# A nanobody against the helices and loops of a transcriptional regulator

The surface this nanobody covers lies near the N-terminus of a transcriptional regulator from Lactobacillales. One helix presents leucine and methionine between charged side chains, and a short loop leads into another helix bearing isoleucine, tyrosine and arginine.

Target sequence: MVRFNIKAYLMDKSLTIYRVSKESGYGYTTIHRSFNKAQSQATSLNIRDLDALARAQQMEMWQVLKELENGYQKPDPDQESLVKNKRDSKSDG

Starting nanobody: QLQLVESGGGLVQAGGSMRLSCAASRNIDFPLMGWHRQAPGKQRELVAKIRDEYTRYADSVKGRFTISRDNTKNTVYLQMNSLKVEDTAVYYCAALLDITDKRYWGQGTQVTVSS

Folding the sequences together gives this model.
């Protein structure tokens, strides 16, 4: 079950994979493949992906992780039902 | 070059529904797509955006509008329900491409909601 959503994070930050690759120094194909696959199958967060996001934004990895966690547990008014019914505290799923 | 073509606009009565389509010329890989609108005398504003299955909406349209993408991923839709006169605007499709970091706009389609 994915608690971290890199693609939604990119959307909220208006970041492209081009920008992440350019600013972090990691290769475009590597980042593209990793970001694309990690979300659909994520039971873990790749530290390289966290590092890439952090470098691209001139942030520390712990700050990116904090934003990933905080930004994707907001109340329903800000989240579309398609985004994931991750009302796990209501858990009925 | 990426070309975006909007369609589906027109005249509709308040309370009605309308569906806009935005067809991309193809080869969009992992794109952020969205709809913006510009009413007369106002600035262009974001209406909705989508990346894969994740969506975001302006507060003014939440619960009434739905953005979606077809299974080919080269067409994005905006389903507009419970339309209001204040929804009258030119609606623009936009795309931000991961491979180039460039933003592209369509030509716009007029939506007119009459009371």
């Amino acid at each position: 079950m994915v608690r971290f959503n890199i693609k939604a994070y990119l959307m909220d930050k208006s970041l492209t994979i081009y920008r992440v690759s350019k600013e972090s120094g990691y290769g475009y194909t590597t980042i593209h493949r990793s970001f694309n696959k990690a979300q659909s199958q994520a039971t873990s967060l790749n530290i390289r992906d966290l590092d890439a996001l952090a470098r691209a934004q001139q942030m520390e990895m712990w700050q990116v992780l904090k934003e990933l966690e905080n930004g994707y547990q907001k109340p329903d008014p800000d989240q579309e039902s398609l985004v994931k019914n991750k009302r796990d505290s209501k858990s009925d799923g | 070059q990426l070309q975006l073509v909007e369609s589906g606009g027109g005249l509709v009565q308040a309370g009605g529904s309308m569906r806009l389509s935005c067809a991309a010329s193809r080869n969009i890989d992992f794109p952020l797509m969205g709809w913006h609108r510009q009413a007369p005398g106002k600035q262009r504003e974001l209406v909705a955006k989508i990346r894969d299955e994740y969506t975001r909406y302006a507060d003014s349209v939440k619960g009434r509008f739905t953005i979606s993408r077809d299974n080919t991923k080269n067409t994005v839709y905006l389903q507009m329900n419970s339309l209001k006169v204040e929804d009258t605007a030119v609606y623009y499709c936009a795309a931000l491409l991961d491979i180039t970091d460039k933003r592209y706009w369509g030509q716009g389609t007029q939506v007119t909601v009459s009371s």

All structures and binding outcomes here are computed, not measured. Numbering runs sequentially along each chain, without an antibody scheme. In each trial, a script mutates the running best, which begins as the starting nanobody.

## The CDR2 and CDR3 footprint

Trial 1 makes R56Q/I99M. The binder's R56 lies against target M11 and forms a salt bridge with D12, while its I99 meets target Y28. The variant is predicted to bind worse than the running best. It cannot be placed reliably on the target, so losing the salt bridge is only a possible cause.

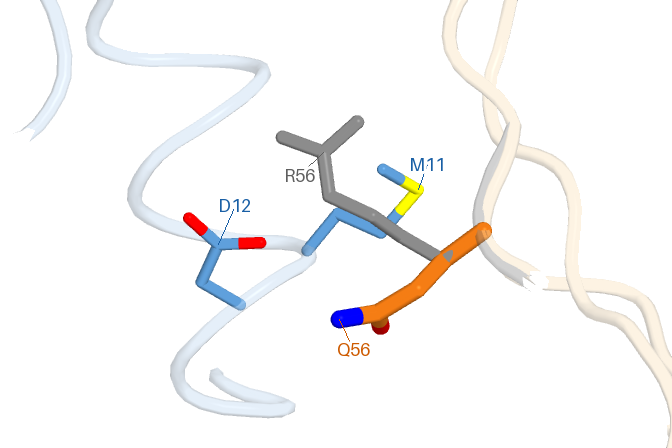
R56Q near target M11 and D12, with the binders overlaid, the old side chain gray, the new orange and target residues blue. These views use one predicted model apiece and draw its polar contacts as dashes; the text counts only contacts that most of the models share.

Trial 2, R51Y/I99S, replaces an arginine resting on target K7, L10 and M11 and the isoleucine against target Y28. Predicted affinity increases, and both mutations carry forward. Y51 keeps the same partners, while S99 only grazes target Y18 and Y28. Tyrosine may supply packing without putting positive charge beside a lysine, though either mutation could be responsible.

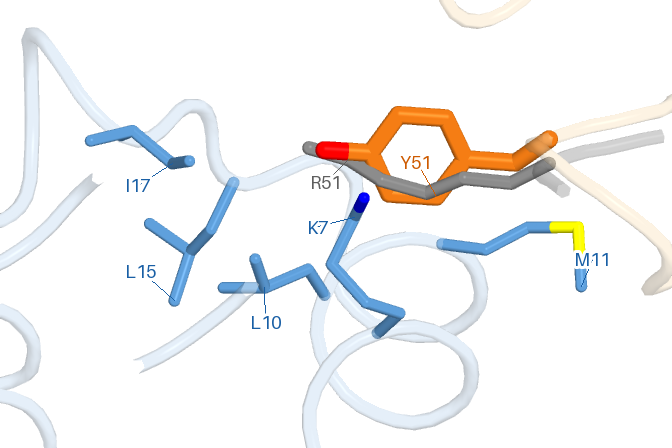
R51Y among target K7, L10, M11, L15 and I17.

Trial 3, L96I, changes a leucine that leans on target T16. Modelled engagement wanes. I96 hardly reaches that threonine, although binder K62 gains contact with target Q79. Isoleucine branches closer to the backbone, which may fit this loop less well.

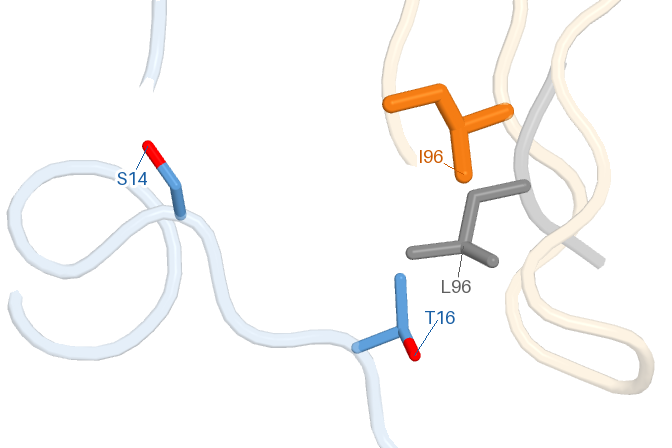
L96I beside target S14 and T16.

Trial 4 makes D52E/D98N. Binder D52 forms a salt bridge with target K7, and binder D98 sits against target I17, hydrogen bonding to its backbone and that of Y18. The prediction is worse than for the running best. Both replacements keep these interactions and E52 adds packing against the lysine, but the pose shifts and binder Y54 leaves target A8. The contacts offer no clear explanation.

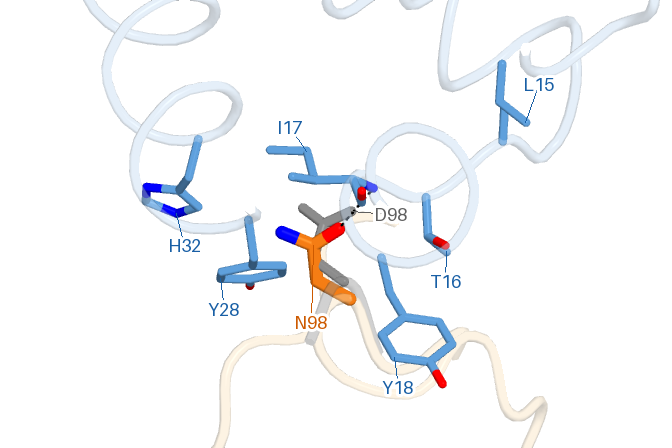
D98N with target T16, I17, Y18 and their neighbours.

## Around the target's first helix

Trial 5, L32M, alters a CDR1 leucine touching target M11. Computed affinity rises, and the mutation is kept. In a shifted pose, binder M32 reaches target L10 and S14 as well as M11. The longer, flexible side chain probably follows the end of this helix more closely.

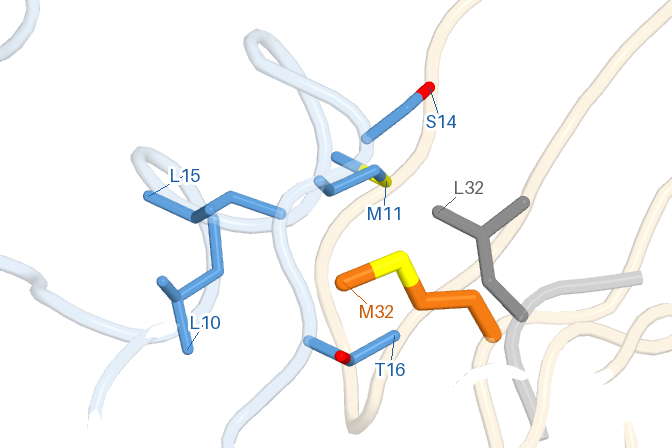
L32M beside target L10, M11, S14, L15 and T16.

Trial 6 makes Y51R/T100H. The tyrosine covers target K7, L10 and M11, and the threonine brushes target Y18. Predicted engagement weakens. R51 keeps the tyrosine's partners and H100 skims target T16 and Y18, but binder M32 and L96 lose target L10 and S14, respectively. This fits a preference for tyrosine at 51 without isolating it.

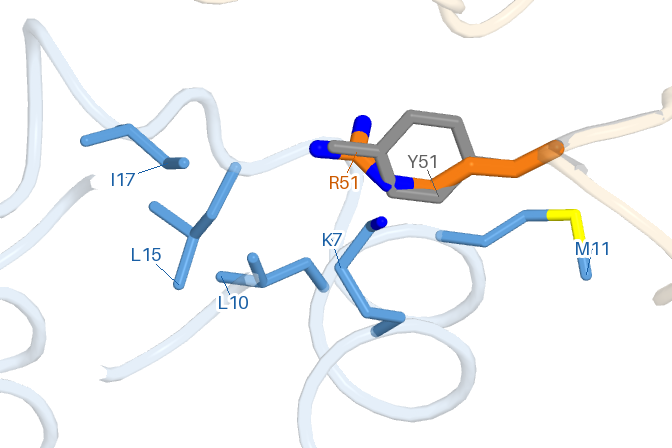
Y51R, overlaid, near target K7, L10 and M11.

Trial 7, F30D/K102D, changes two residues with no consistent target contact in the running best. The variant is predicted to bind better and becomes the running best. The pose adjusts and D30 forms a salt bridge with target K7, while D102 remains unengaged. That charge pair is a plausible reason, though the more negative overall charge could also matter.

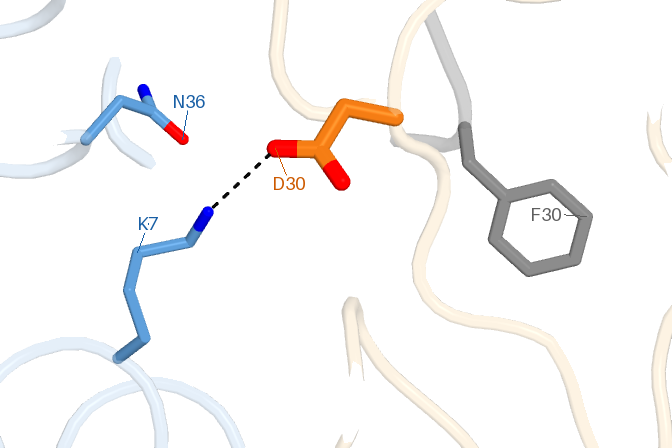
F30D with target K7 and N36.

Trial 8 makes Y54Q/L96F. Binder Y54 hydrogen bonds to target N5 and lies across K7, A8 and M11; binder L96 rests on target S14 and T16. Predicted affinity falls sharply. Q54 retains only target A8 and M11, while F96 keeps the leucine's partners in a shifted pose. Lost tyrosine contacts, a bulky ring against the loop, or both may be to blame.

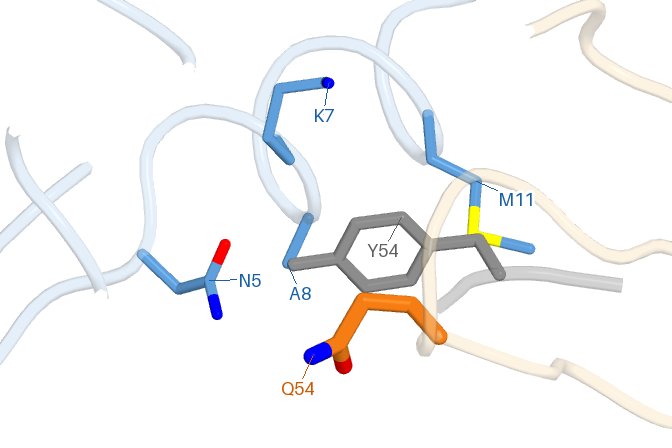
Y54Q beside target N5, K7, A8 and M11.

## The rim of the interface

Trial 9, S99T, changes a serine in glancing contact with target Y18 and Y28. Modelled engagement is essentially unchanged, and serine stays. T99 touches those rings just as lightly, so its extra methyl group seems to find little to do.

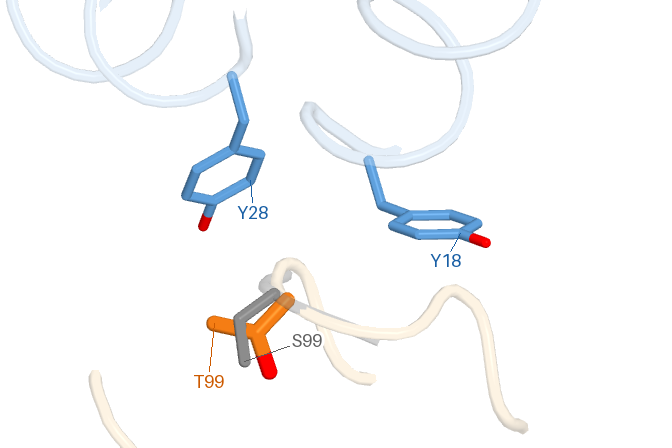
S99T near target Y18 and Y28.

Trial 10, Y57N, replaces a CDR2 tyrosine with no lasting target contact. The prediction roughly matches the running best, which is retained. N57 finds no partner either, probably explaining why so different a side chain is tolerated.

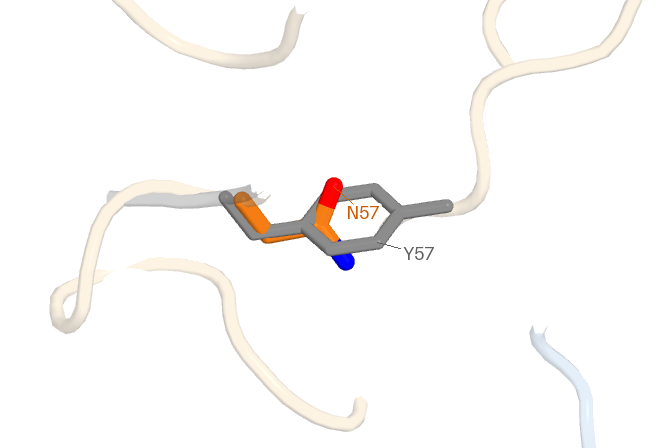
Y57N, overlaid, with no target residue close enough to draw.

## From the first helix to the start of the second

Trial 11 makes R56I/D98Y. The arginine contacts target M11 and pairs with D12, and the aspartate holds the target backbone at I17 and Y18. Computed affinity drops steeply. No dependable binding arrangement emerges, so the new contacts are unknown. Removing polar anchors from two loops at once is a plausible cause.

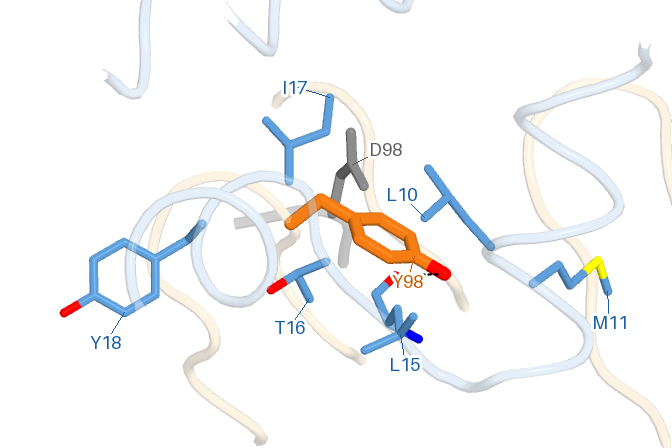
D98Y with target L10, M11 and L15 through Y18.

Trial 12, Y51Q/L97A, replaces the ring over target K7, L10 and M11 and a leucine that skims target T16. Predicted engagement declines. Q51 holds only target M11, and A97 stays marginal. Binder M32 and L96 again lose target L10 and S14, as in trial 6, suggesting that the tyrosine helps seat the surrounding interface.

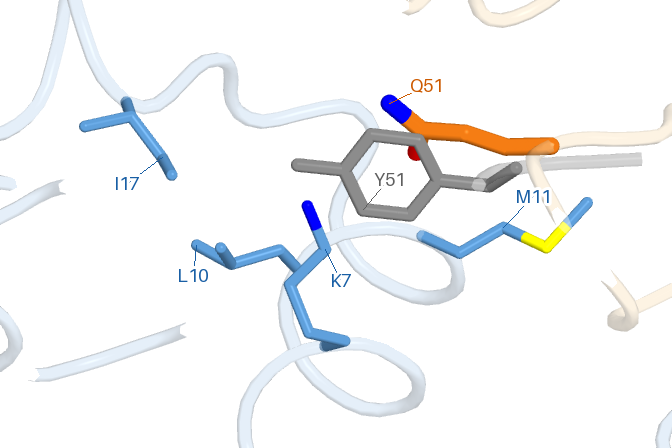
Y51Q among target K7, L10, M11 and I17.

Trial 13, D98W, changes only the aspartate bonded to the backbone of target I17 and Y18. Binding is predicted to be far worse than for the running best. W98 keeps the main-chain bond to target Y18 and lies against L10, L15 and T16, but loses the I17 bond. Binder D30 and M32 also lose target K7 and L10, respectively. The large ring apparently sacrifices a polar anchor and displaces CDR1.

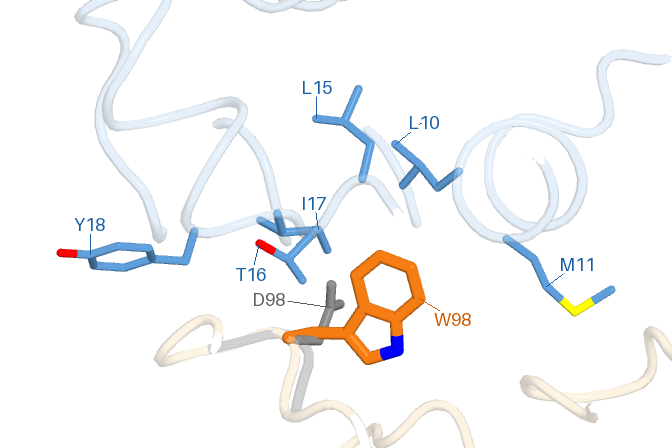
D98W with target L10, M11 and L15 through Y18.

Trial 14 makes L97N/S99L. The leucine lightly touches target T16, and the serine target Y18 and Y28. Expected affinity decreases. N97 stays peripheral, while L99 settles against target Y28 as the pose shifts. The added packing brings no net benefit, and the contacts do not reveal why.

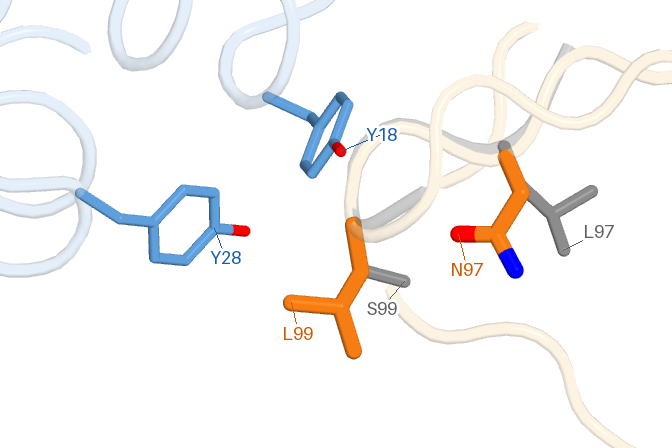
L97N/S99L, overlaid, near target Y18 and Y28.

Trial 15, L97N/D101E, changes that same leucine and an aspartate that hydrogen bonds to target T16, touches Y18 and forms a salt bridge with R19. Modelled engagement diminishes. E101 keeps these interactions but lies near target D88, where like charges may repel. Binder S99 gains packing with target Y28, and binder L96 loses target S14. N97 still makes little contact, yet its presence here and in trial 14 means it could contribute, perhaps by altering the loop's shape.

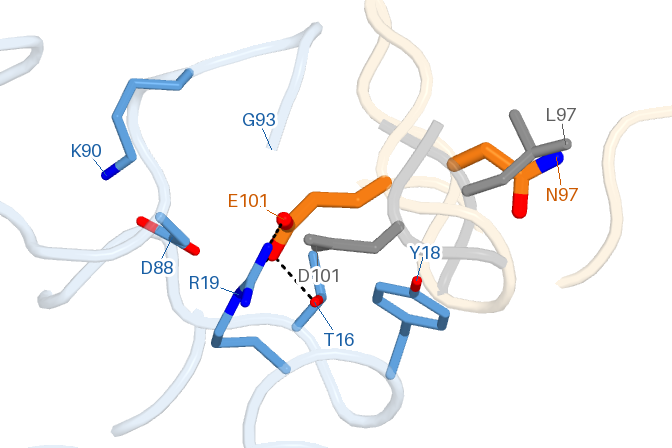
L97N/D101E with target T16, Y18, R19 and D88.

## CDR2 along the first helix

Trial 16 makes K49G/Y54A. The lysine touches target M11 and hydrogen bonds to its backbone, while the tyrosine spans target N5, K7, A8 and M11. Predicted binding is about level with the running best, and neither mutation is kept. G49 scarcely reaches target M11, and A54 retains only target A8. Binder M32 loses target S14, while binder D52 adds packing against target K7. The contacts do not explain why so much can be removed at so little cost.

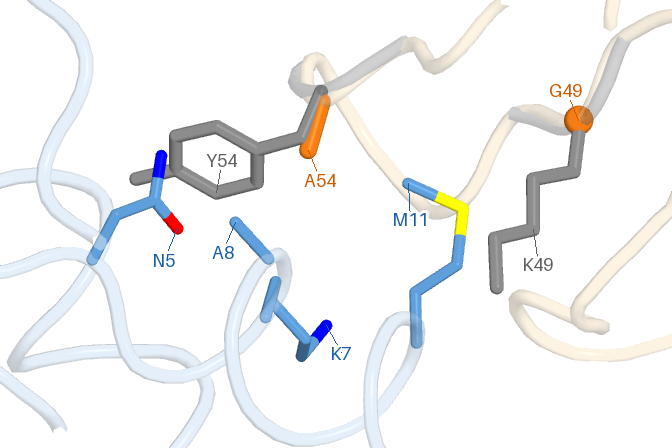
K49G/Y54A, overlaid, near target N5, K7, A8 and M11.

## The whole interface

The overall best design carries F30D/L32M/R51Y/I99S/K102D. It is predicted to bind far better than the start, with moderate confidence in its modelled interface.

Final sequence: QLQLVESGGGLVQAGGSMRLSCAASRNIDDPMMGWHRQAPGKQRELVAKIYDEYTRYADSVKGRFTISRDNTKNTVYLQMNSLKVEDTAVYYCAALLDSTDDRYWGQGTQVTVSS

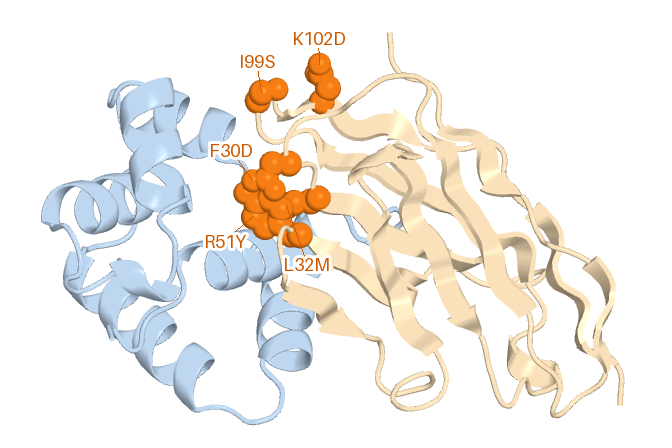
The final complex, with the target pale blue, the binder pale orange and side chains that differ from the start as orange spheres.

Over target L10 and M11, the predictions favor a flexible hydrophobic methionine at binder position 32 and, less directly, a tyrosine at 51. Complementary charges surround that patch: binder D30 and D52 pair with target K7, and binder R56 with target D12. Of the retained mutations, only L32M shows its benefit alone.

Along the target's loop and second helix, the predictions favor leucine at binder position 96 and a compact aspartate at 98, facing the target backbone. Binder D101 supplies the link to target T16 and R19. Positions 57 and 99 tolerate the single mutations tried, and binder K49 and Y54 can be trimmed together despite their contacts.

The clearest things to avoid are a bulky aromatic at 98 and isoleucine at 96. Paired mutations also caution against replacing Y51, R56 or L97, or lengthening the acid at 101 toward target D88.